The target was an anti-sigma factor antagonist from Paracoccaceae.

Target sequence: MNVREQERGNVLVLSIDEKRLDAHKAPRLREEIISRIDQGRHLIVIDLAATEFMDSSGLGALVSCLKRLGPQGGIAVASIGSSVSRLFSLTRMNRVFSLHDSVDEAVAQLES

Starting minibinder sequence: MTQKEEDALRALARLRDLAEKRLGASEFREGALEIVRDALALGLSLEFVANSFRDTAEIFSVRPTESPVAVRVYEFIGRELAARVREQKRAAS

Here is the predicted structure of the unmutated complex.
């Protein structure tokens, strides 16, 4: 799994280079994010611009990361397509994760 | 999306709707097992369904409006199905 990092002040942007985040990819997705949380990164944007599909395994990985992070940090999700957006809405996870049209908006929200 | 992916989303929506009801553990289990049977009849694998229950329990565990009883039932069913998947793989080896 290719993950590109970008530092935006105190916010770490992780751009996930995967078209599909399903049960096959979910363990690696979780691992990539949790390793940065364990290194002390508390404000993370997950950029899903390359992702065309996500199922409950992918979403479960993100929830696991949020639980690991705890209340002291924040995870925002950016650049989601319509299919991924439907999954978040269907599961009510749009109430748990802050969802943004762009990385810039997500970074600004986490810095506020 | 494939037909199986659409079927999986519909099953997930049913699990969400069930979990939002005020039911006891027996009633949640009966409803969830109906969803399992329907998903298997549509051709979703036992392993996929087991994983879906585990992942759904995880997802719903962070929502304040979800019934904690439903979350526990989904987690339990996920573990039972996973055990059956391991039995099937052992028997096939």
């Amino acid at each position: 799994m290719n993950v590109r990092e970008q530092e935006r002040g105190n916010v770490l942007v992780l751009s996930i280079d995967e078209k599909r985040l399903d049960a096959h990819k979910a363990p690696r997705l979780r691992e990539e994010i949790i390793s940065r949380i364990d290194q002390g990164r508390h404000l993370i944007v997950i950029d899903l611009a390359a992702t065309e599909f996500m199922d409950s395994s992918g979403l479960g990985a993100l929830v696991s990361c949020l639980k690991r992070l705890g209340p002291q940090g924040g995870i925002a999700v950016a650049s989601i397509g319509s299919s991924v957006s439907r999954l978040f809405s269907l599961t009510r996870m749009n109430r748990v994760f802050s969802l943004h049209d762009s990385v810039d908006e997500a970074v600004a929200q986490l810095e506020s | 999306m494939t037909q199986k992916e659409e079927d999986a989303l519909r099953a997930l929506a049913r699990l969400r709707d069930l979990a939002e009801k005020r039911l006891g553990a027996s009633e949640f289990r009966e409803g969830a097992l109906e969803i399992v049977r329907d998903a298997l009849a549509l051709g979703l694998s036992l392993e996929f369904v087991a994983n879906s229950f585990r992942d759904t329990a995880e997802i719903f565990s962070v929502r304040p409006t979800e019934s904690p009883v439903a979350v526990r039932v989904y987690e339990f069913i996920g573990r039972e199905l996973a055990a059956r998947v391991r039995e099937q793989k052992r028997a096939a080896s």

All structures and binding outcomes described here were computed, and none was measured in an experiment.

The first trial, p.Leu9Ile/p.Arg16Gln, changed the binder's first helix. Leu9 had rested against the target's Leu90, and Arg16 had hydrogen-bonded to the Leu90 backbone. The variant ranked far lower, and the starting design remained the current lead. Ile9 met the target's Phe53 instead, Gln16 touched Thr91, and the binder's Leu12 left Leu90 and Thr91. The helix had apparently lost its seat on Leu90, through either edit or both.

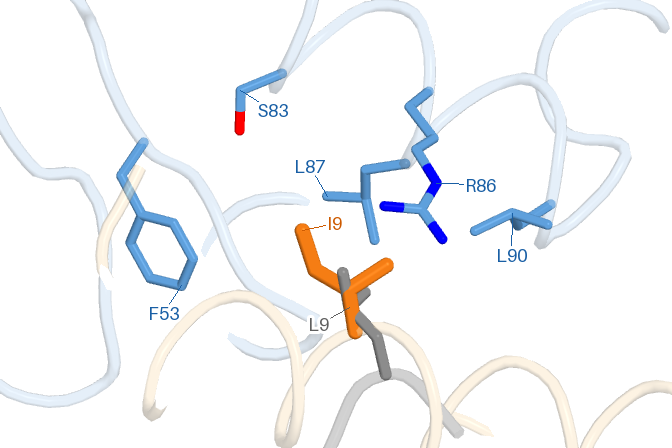
The edit p.Leu9Ile near target Phe53, Leu87 and Leu90, with the old side chain gray, the new one orange and target residues blue. Only one of the repeated predictions is pictured each time, with dashes for its possible hydrogen bonds; the discussion ignores those that don't recur across predictions.

Trial 2 was p.Glu5Gln/p.Val62Lys. Glu5 had formed a salt bridge with the target's Arg20 and touched Phe53, while Val62 sat among target Val63, Lys67, Met93 and Val96. The predicted loss was large, and the pair was dropped. No reliable bound arrangement emerged. Glutamine cannot form a salt bridge, and lysine would bring charge into a mostly nonpolar patch beside another lysine, so either could have been responsible.

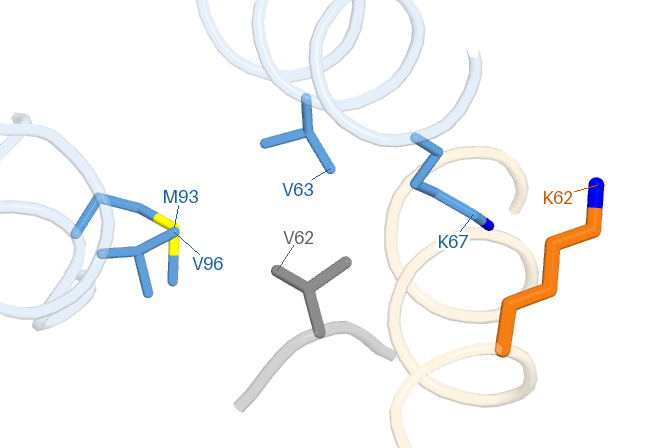
The edit p.Val62Lys, laid onto the earlier design's pose, with target Val63, Lys67, Met93 and Val96.

Trial 3 combined p.Met1Tyr/p.Glu20Pro/p.Arg54Tyr/p.Asp55Tyr. Met1 had touched the target's Phe53, Glu20 had paired with Arg92, and Asp55 had lain against Ser56 and Ser57, hydrogen-bonding to the latter. Arg54 had no lasting partner. This design ranked far lower and was discarded. Its placement on the target was uncertain. Proline probably disturbed the first helix as well as removing a salt bridge, and tyrosine may have been too bulky beside the serines.

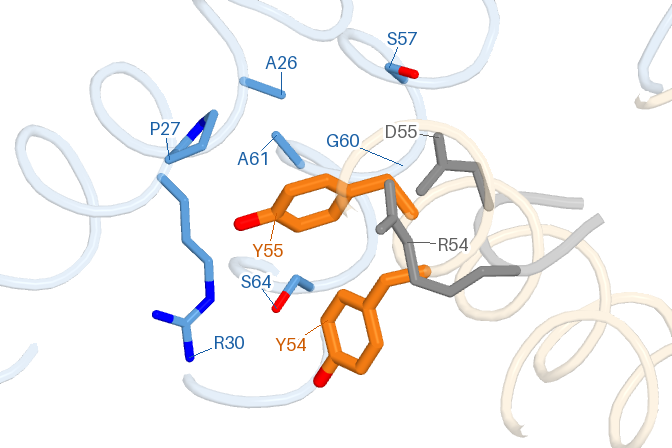
The edits p.Asp55Tyr and p.Arg54Tyr, with target residues including Arg30, Ser57, Gly60 and Ser64.

In trial 4, p.Ala39Ser/p.Phe53Met altered positions in the binder's second and third helices, neither in steady contact with the target. The modelled interaction got stronger, and this became the current lead. Both new residues also stayed clear of the target, although the binder's Arg63 gained a hydrogen bond to the backbone of target Arg92. An adjustment within the binder's fold was possible, but the contacts did not establish the cause.

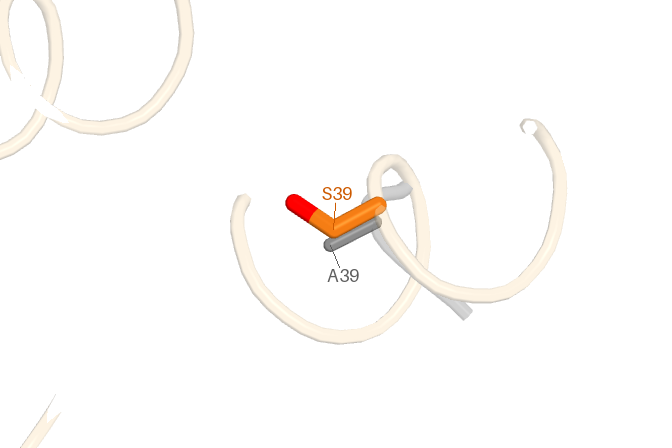
The edit p.Ala39Ser, with no target residue close enough to be drawn.

Trial 5, p.Asp55Leu/p.Ile59Gln, changed the third helix. Asp55 had engaged the target's Ser56 and Ser57, and Ile59 had nestled among Ser56, Leu59, Gly60, Thr91 and Met93. The variant was predicted to bind far more weakly and was not kept. It found no convincing bound position. The likely difficulty was reversed chemistry: a hydrocarbon faced the serine hydroxyls, while a polar amide occupied a largely nonpolar site.

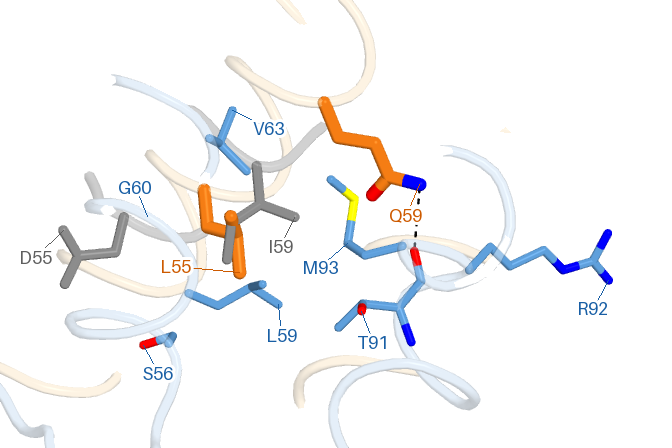
The edits p.Ile59Gln and p.Asp55Leu, with target residues including Ser56, Leu59, Thr91 and Met93.

Trial 6 tested p.Ala13Val/p.Glu58Leu. Ala13 had touched the target's Leu90. Glu58 had contacted Val63, hydrogen-bonded to Ser64 and formed a salt bridge with Lys67. The ranking was about the same, so the current lead stood. Val13 still touched Leu90, though the binder's Leu12 no longer did, and Leu58 lay against target Gly60 and Val63. Nonpolar contact may have compensated for the missing polar bonds.

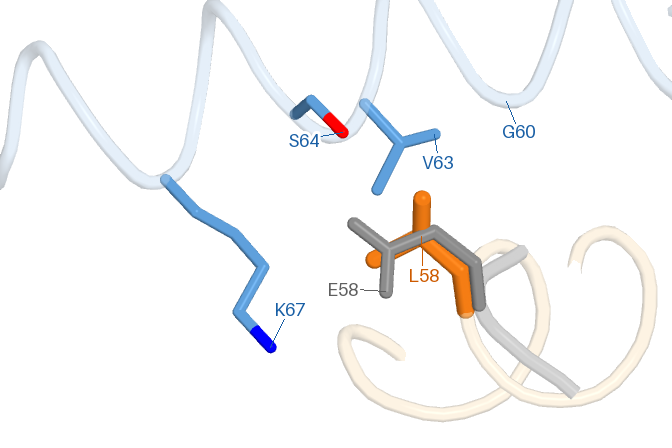
The edit p.Glu58Leu, with target Gly60, Val63, Ser64 and Lys67.

Next came p.Ala25Pro/p.Glu66Phe, in trial 7. Ala25, in the second helix, had no regular target contact, and Glu66, in the loop after the third helix, only grazed the target's Arg92. The result was a predicted gain, and both edits were carried forward. Phe66 settled against Arg92, and the binder's Arg63 reached target Arg95 and Val96, although the binder gave up its Met1 contact with Phe53, Glu58 bond to Ser64 and Ile59 contact with Thr91. An aromatic ring can pair well with arginine's flat, charged end. Pro25 remained off the interface but might have stiffened the start of its helix, so the credit could not be assigned.

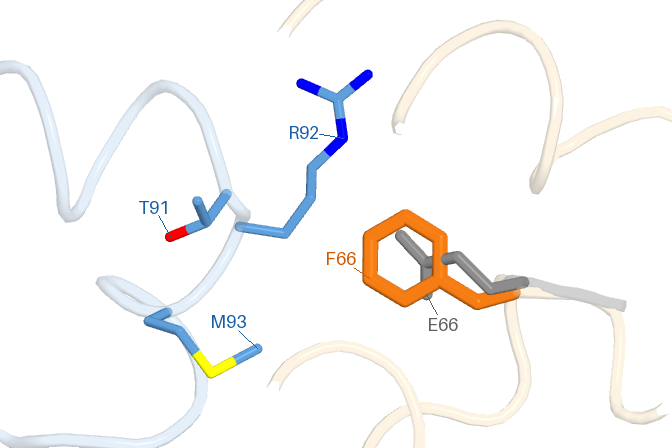
The edit p.Glu66Phe, with target Thr91, Arg92 and Met93.

Trial 8 introduced p.Glu20Asp/p.Glu58Arg. These glutamates had formed salt bridges with the target's Arg92 and Lys67, respectively. The pair was predicted to weaken binding and was set aside. Asp20 preserved its bridge, but Arg58 touched only target Gly60, and the binder's Val62 lost Val63 and Lys67. Placing a positive charge near Lys67 seemed the likelier cause.

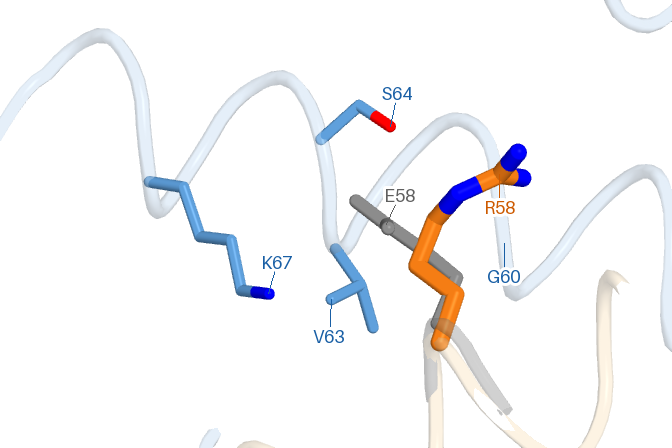
The edit p.Glu58Arg, with target Gly60, Val63, Ser64 and Lys67.

Trial 9 brought together p.Phe28Tyr/p.Phe48Glu/p.Thr56Ala/p.Arg63Lys. Phe28 and Thr56 had no steady target contacts, and Phe48 just brushed the target's Asp55. Arg63, in the loop, had lain against target Arg92, Met93, Arg95 and Val96. This design ranked higher and became the current lead. Lys63 retained Met93 and Val96, despite lying near the like-charged Arg95, and the other new residues stayed off the interface. The binder's Asp55 added hydrogen bonds to target Ser56 and the Ser57 backbone, and Met1 regained Phe53. Better seating of the third helix could explain the gain, but no single edit was isolated.

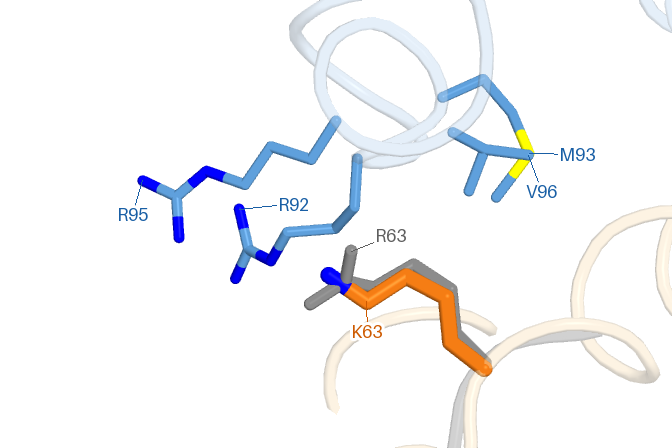
The edit p.Arg63Lys, with target Arg92, Met93, Arg95 and Val96.

Trial 10 was p.Glu5Arg/p.Ser52Ile/p.Ile59Val/p.Lys63Asp. Glu5 had engaged the target's Arg20 and Phe53, Ser52 had skimmed Ser56, Ile59 had filled the site around Leu59, and Lys63 had touched Met93 and Val96. Predicted binding hardly changed, and the edits were not adopted. Arg5 lost the salt bridge but kept Phe53 and hydrogen-bonded to target Ser83 and the Met54 backbone. Val59 retained Leu59, Thr91 and Met93, while Ile52 and Asp63 made only glancing contact. New hydrogen bonds may have offset the losses, and valine appeared to preserve the essential nonpolar fit.

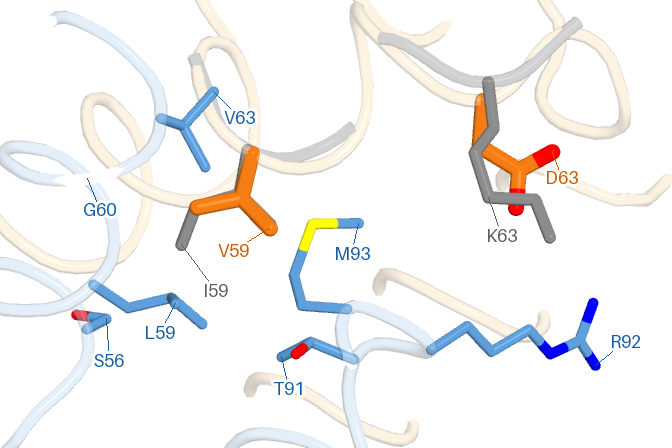
The edits p.Ile59Val and p.Lys63Asp, with target residues including Leu59, Thr91, Arg92 and Met93.

Trial 11 paired p.Ala13Asp/p.Glu58Ile. Ala13 had bordered the target's Leu90, and Glu58 had stretched along Gly60, Val63 and Ser64 to its salt bridge with Lys67. The variant ranked about level with the current lead, which was retained. Asp13 still touched Leu90, and Ile58 covered Gly60 and Val63, with some contacts shifting nearby. As with leucine earlier, a nonpolar side chain at binder position 58 seemed able to stand in for the salt bridge.

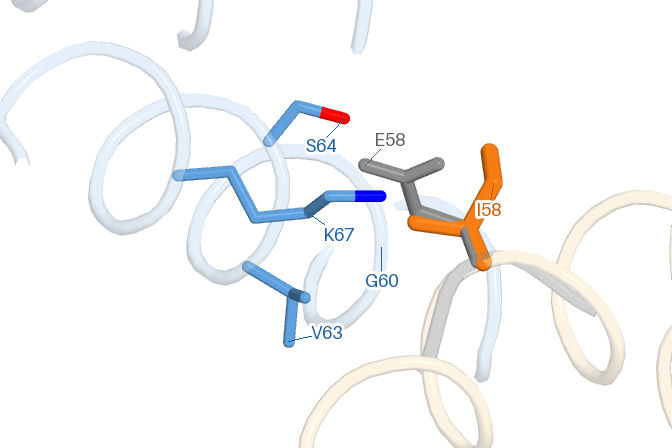
The edit p.Glu58Ile, with target Gly60, Val63, Ser64 and Lys67.

Trial 12 applied p.Leu12Phe/p.Glu20Ile/p.Glu58Ser/p.Val62Ala. Leu12 had touched the target's Leu90 and Thr91, the glutamates had paired with Arg92 and Lys67, and Val62 had occupied the patch around Val63 and Met93. The modelled interaction got much weaker, and the set was rejected. The complex could not be modelled with confidence. Lost salt bridges, reduced nonpolar cover at position 62 and crowding at position 12 could all have contributed.

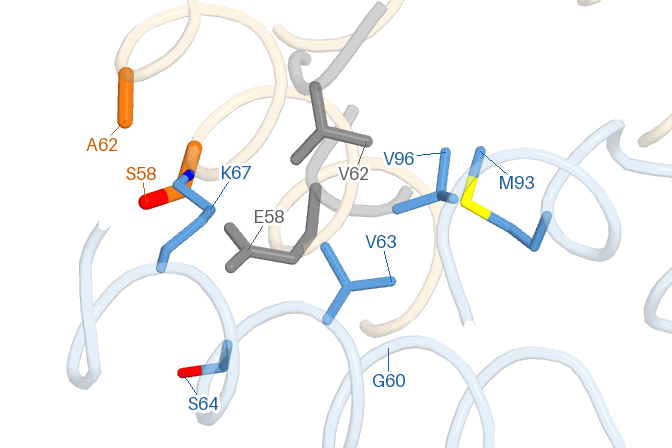
The edits p.Glu58Ser and p.Val62Ala, laid onto the earlier design's pose, with target residues including Val63, Lys67, Met93 and Val96.

In trial 13, the edits were p.Asn51Gln/p.Glu58Arg/p.Phe60Leu/p.Lys63Ile. Asn51 had lightly touched the target's Ala23 and Ser57, Glu58 had paired with Lys67, Phe60 had leaned on Thr91, and Lys63 had met Met93 and Val96. The design ranked lower, leaving the current lead in place. Gln51 remained marginal and Ile63 added contact with target Arg92, but Leu60 scarcely reached Thr91 and Arg58 again touched only Gly60. Repulsion from Lys67 fitted both arginine trials, though the smaller residue at position 60 may also have mattered.

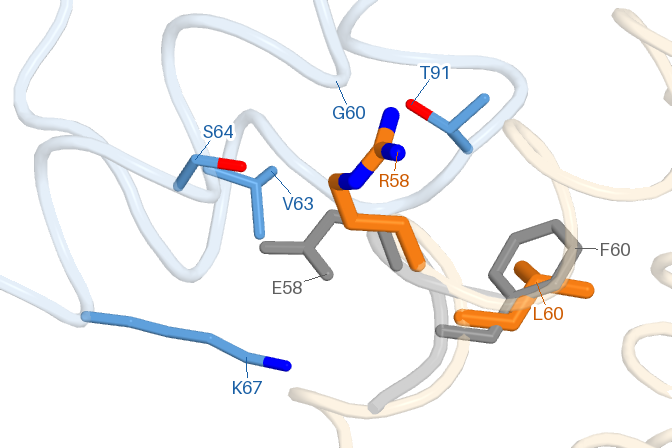
The edits p.Glu58Arg and p.Phe60Leu, with target Gly60, Val63, Ser64, Lys67 and Thr91.

Trial 14 made the edits p.Met1Leu/p.Ile59Tyr. Met1 had touched the target's Phe53, and Ile59 had been enclosed by Ser56, Leu59, Gly60, Thr91 and Met93. A large predicted loss followed, and neither edit was kept. No dependable binding geometry was found. Since the Met1 contact had come and gone in better-ranked designs, tyrosine was the likelier culprit, probably too large for a site that accommodated isoleucine and valine.

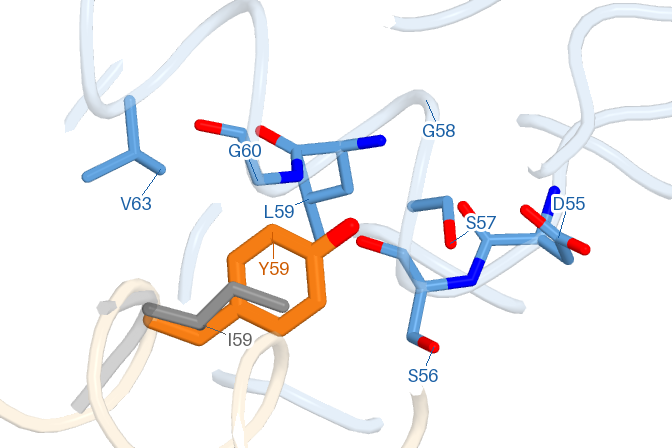
The edit p.Ile59Tyr, laid onto the earlier design's pose, with target residues including Ser56, Leu59, Gly60 and Val63.

Trial 15 examined p.Asp55Trp/p.Glu58Gln. Asp55 had hydrogen-bonded to the target's Ser56 and Ser57, and Glu58 had bridged to Lys67. The variant was predicted to bind much more weakly and went no further. Trp55 contacted both serines and Gly60 and kept a hydrogen bond to Ser57, but lost those to Ser56 and the Ser57 backbone. Gln58 made only faint contact, and the binder's Val62 lost target Val63. A bulky ring apparently could not replace the compact hydrogen-bond network, and glutamine supplied neither charge nor close nonpolar contact.

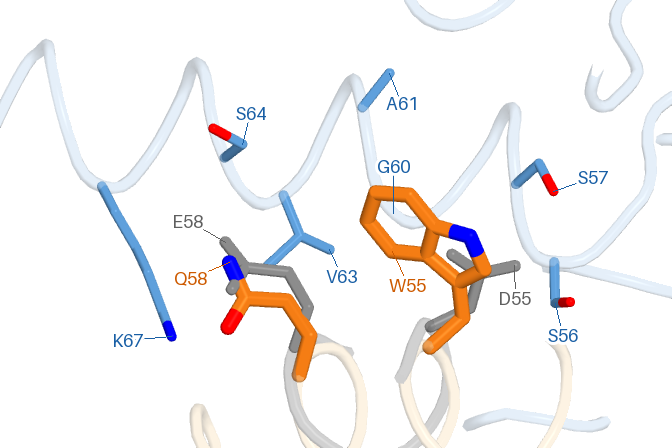
The edits p.Asp55Trp and p.Glu58Gln, with target residues including Ser56, Ser57, Gly60 and Lys67.

Trial 16 was p.Glu20Thr/p.Phe60Leu. Glu20 had formed a salt bridge with the target's Arg92, and Phe60 had rested on Thr91. This design ranked far lower and was not retained. Neither new residue held a steady target contact, and the binder's Val62 again lost Val63. Shortening both side chains probably loosened the hold on the Thr91 and Arg92 region, though their separate effects were unknown.

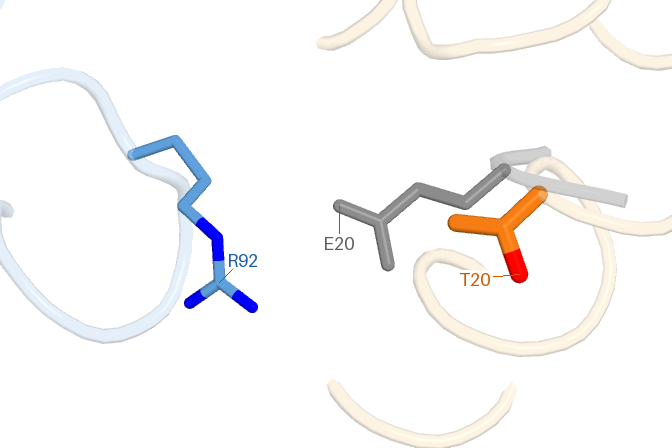
The edit p.Glu20Thr, with target Arg92.

The best design overall came from trial 9. It ranked far higher than the start, had a confidently predicted interface, and carried p.Ala25Pro/p.Phe28Tyr/p.Ala39Ser/p.Phe48Glu/p.Phe53Met/p.Thr56Ala/p.Arg63Lys/p.Glu66Phe.

Final sequence: MTQKEEDALRALARLRDLAEKRLGPSEYREGALEIVRDSLALGLSLEEVANSMRDAAEIFSVKPTFSPVAVRVYEFIGRELAARVREQKRAAS

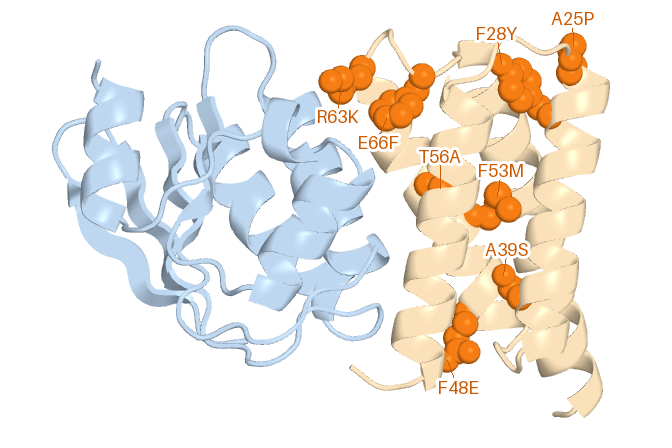
The final complex, with the target pale blue, the binder pale orange and side chains that differ from the start as orange spheres.

Although every trial combined edits, the predictions favored a consistent pattern. On the binder's third helix, they favored compact, branched nonpolar residues at positions 59 and 62, facing the target's Leu59, Val63, Met93 and Val96, and a small hydrogen-bond acceptor, Asp55, against Ser56 and Ser57. Position 58 accepted glutamate for target Lys67, or leucine or isoleucine for Gly60 and Val63. On the first helix, they favored keeping Leu9, Leu12 and Arg16 around target Leu90, with Glu20 reaching Arg92. The binder's Phe60 against Thr91, Phe66 against Arg92 and Lys63 against Met93 and Val96 completed the favored surface, and edits away from the interface accompanied every predicted gain. The predictions argued against bulky or purely nonpolar replacements at binder position 55, polar or aromatic residues at 59, lysine or alanine at 62, arginine at 58, a smaller residue at 60, and giving up the negative charge at 20.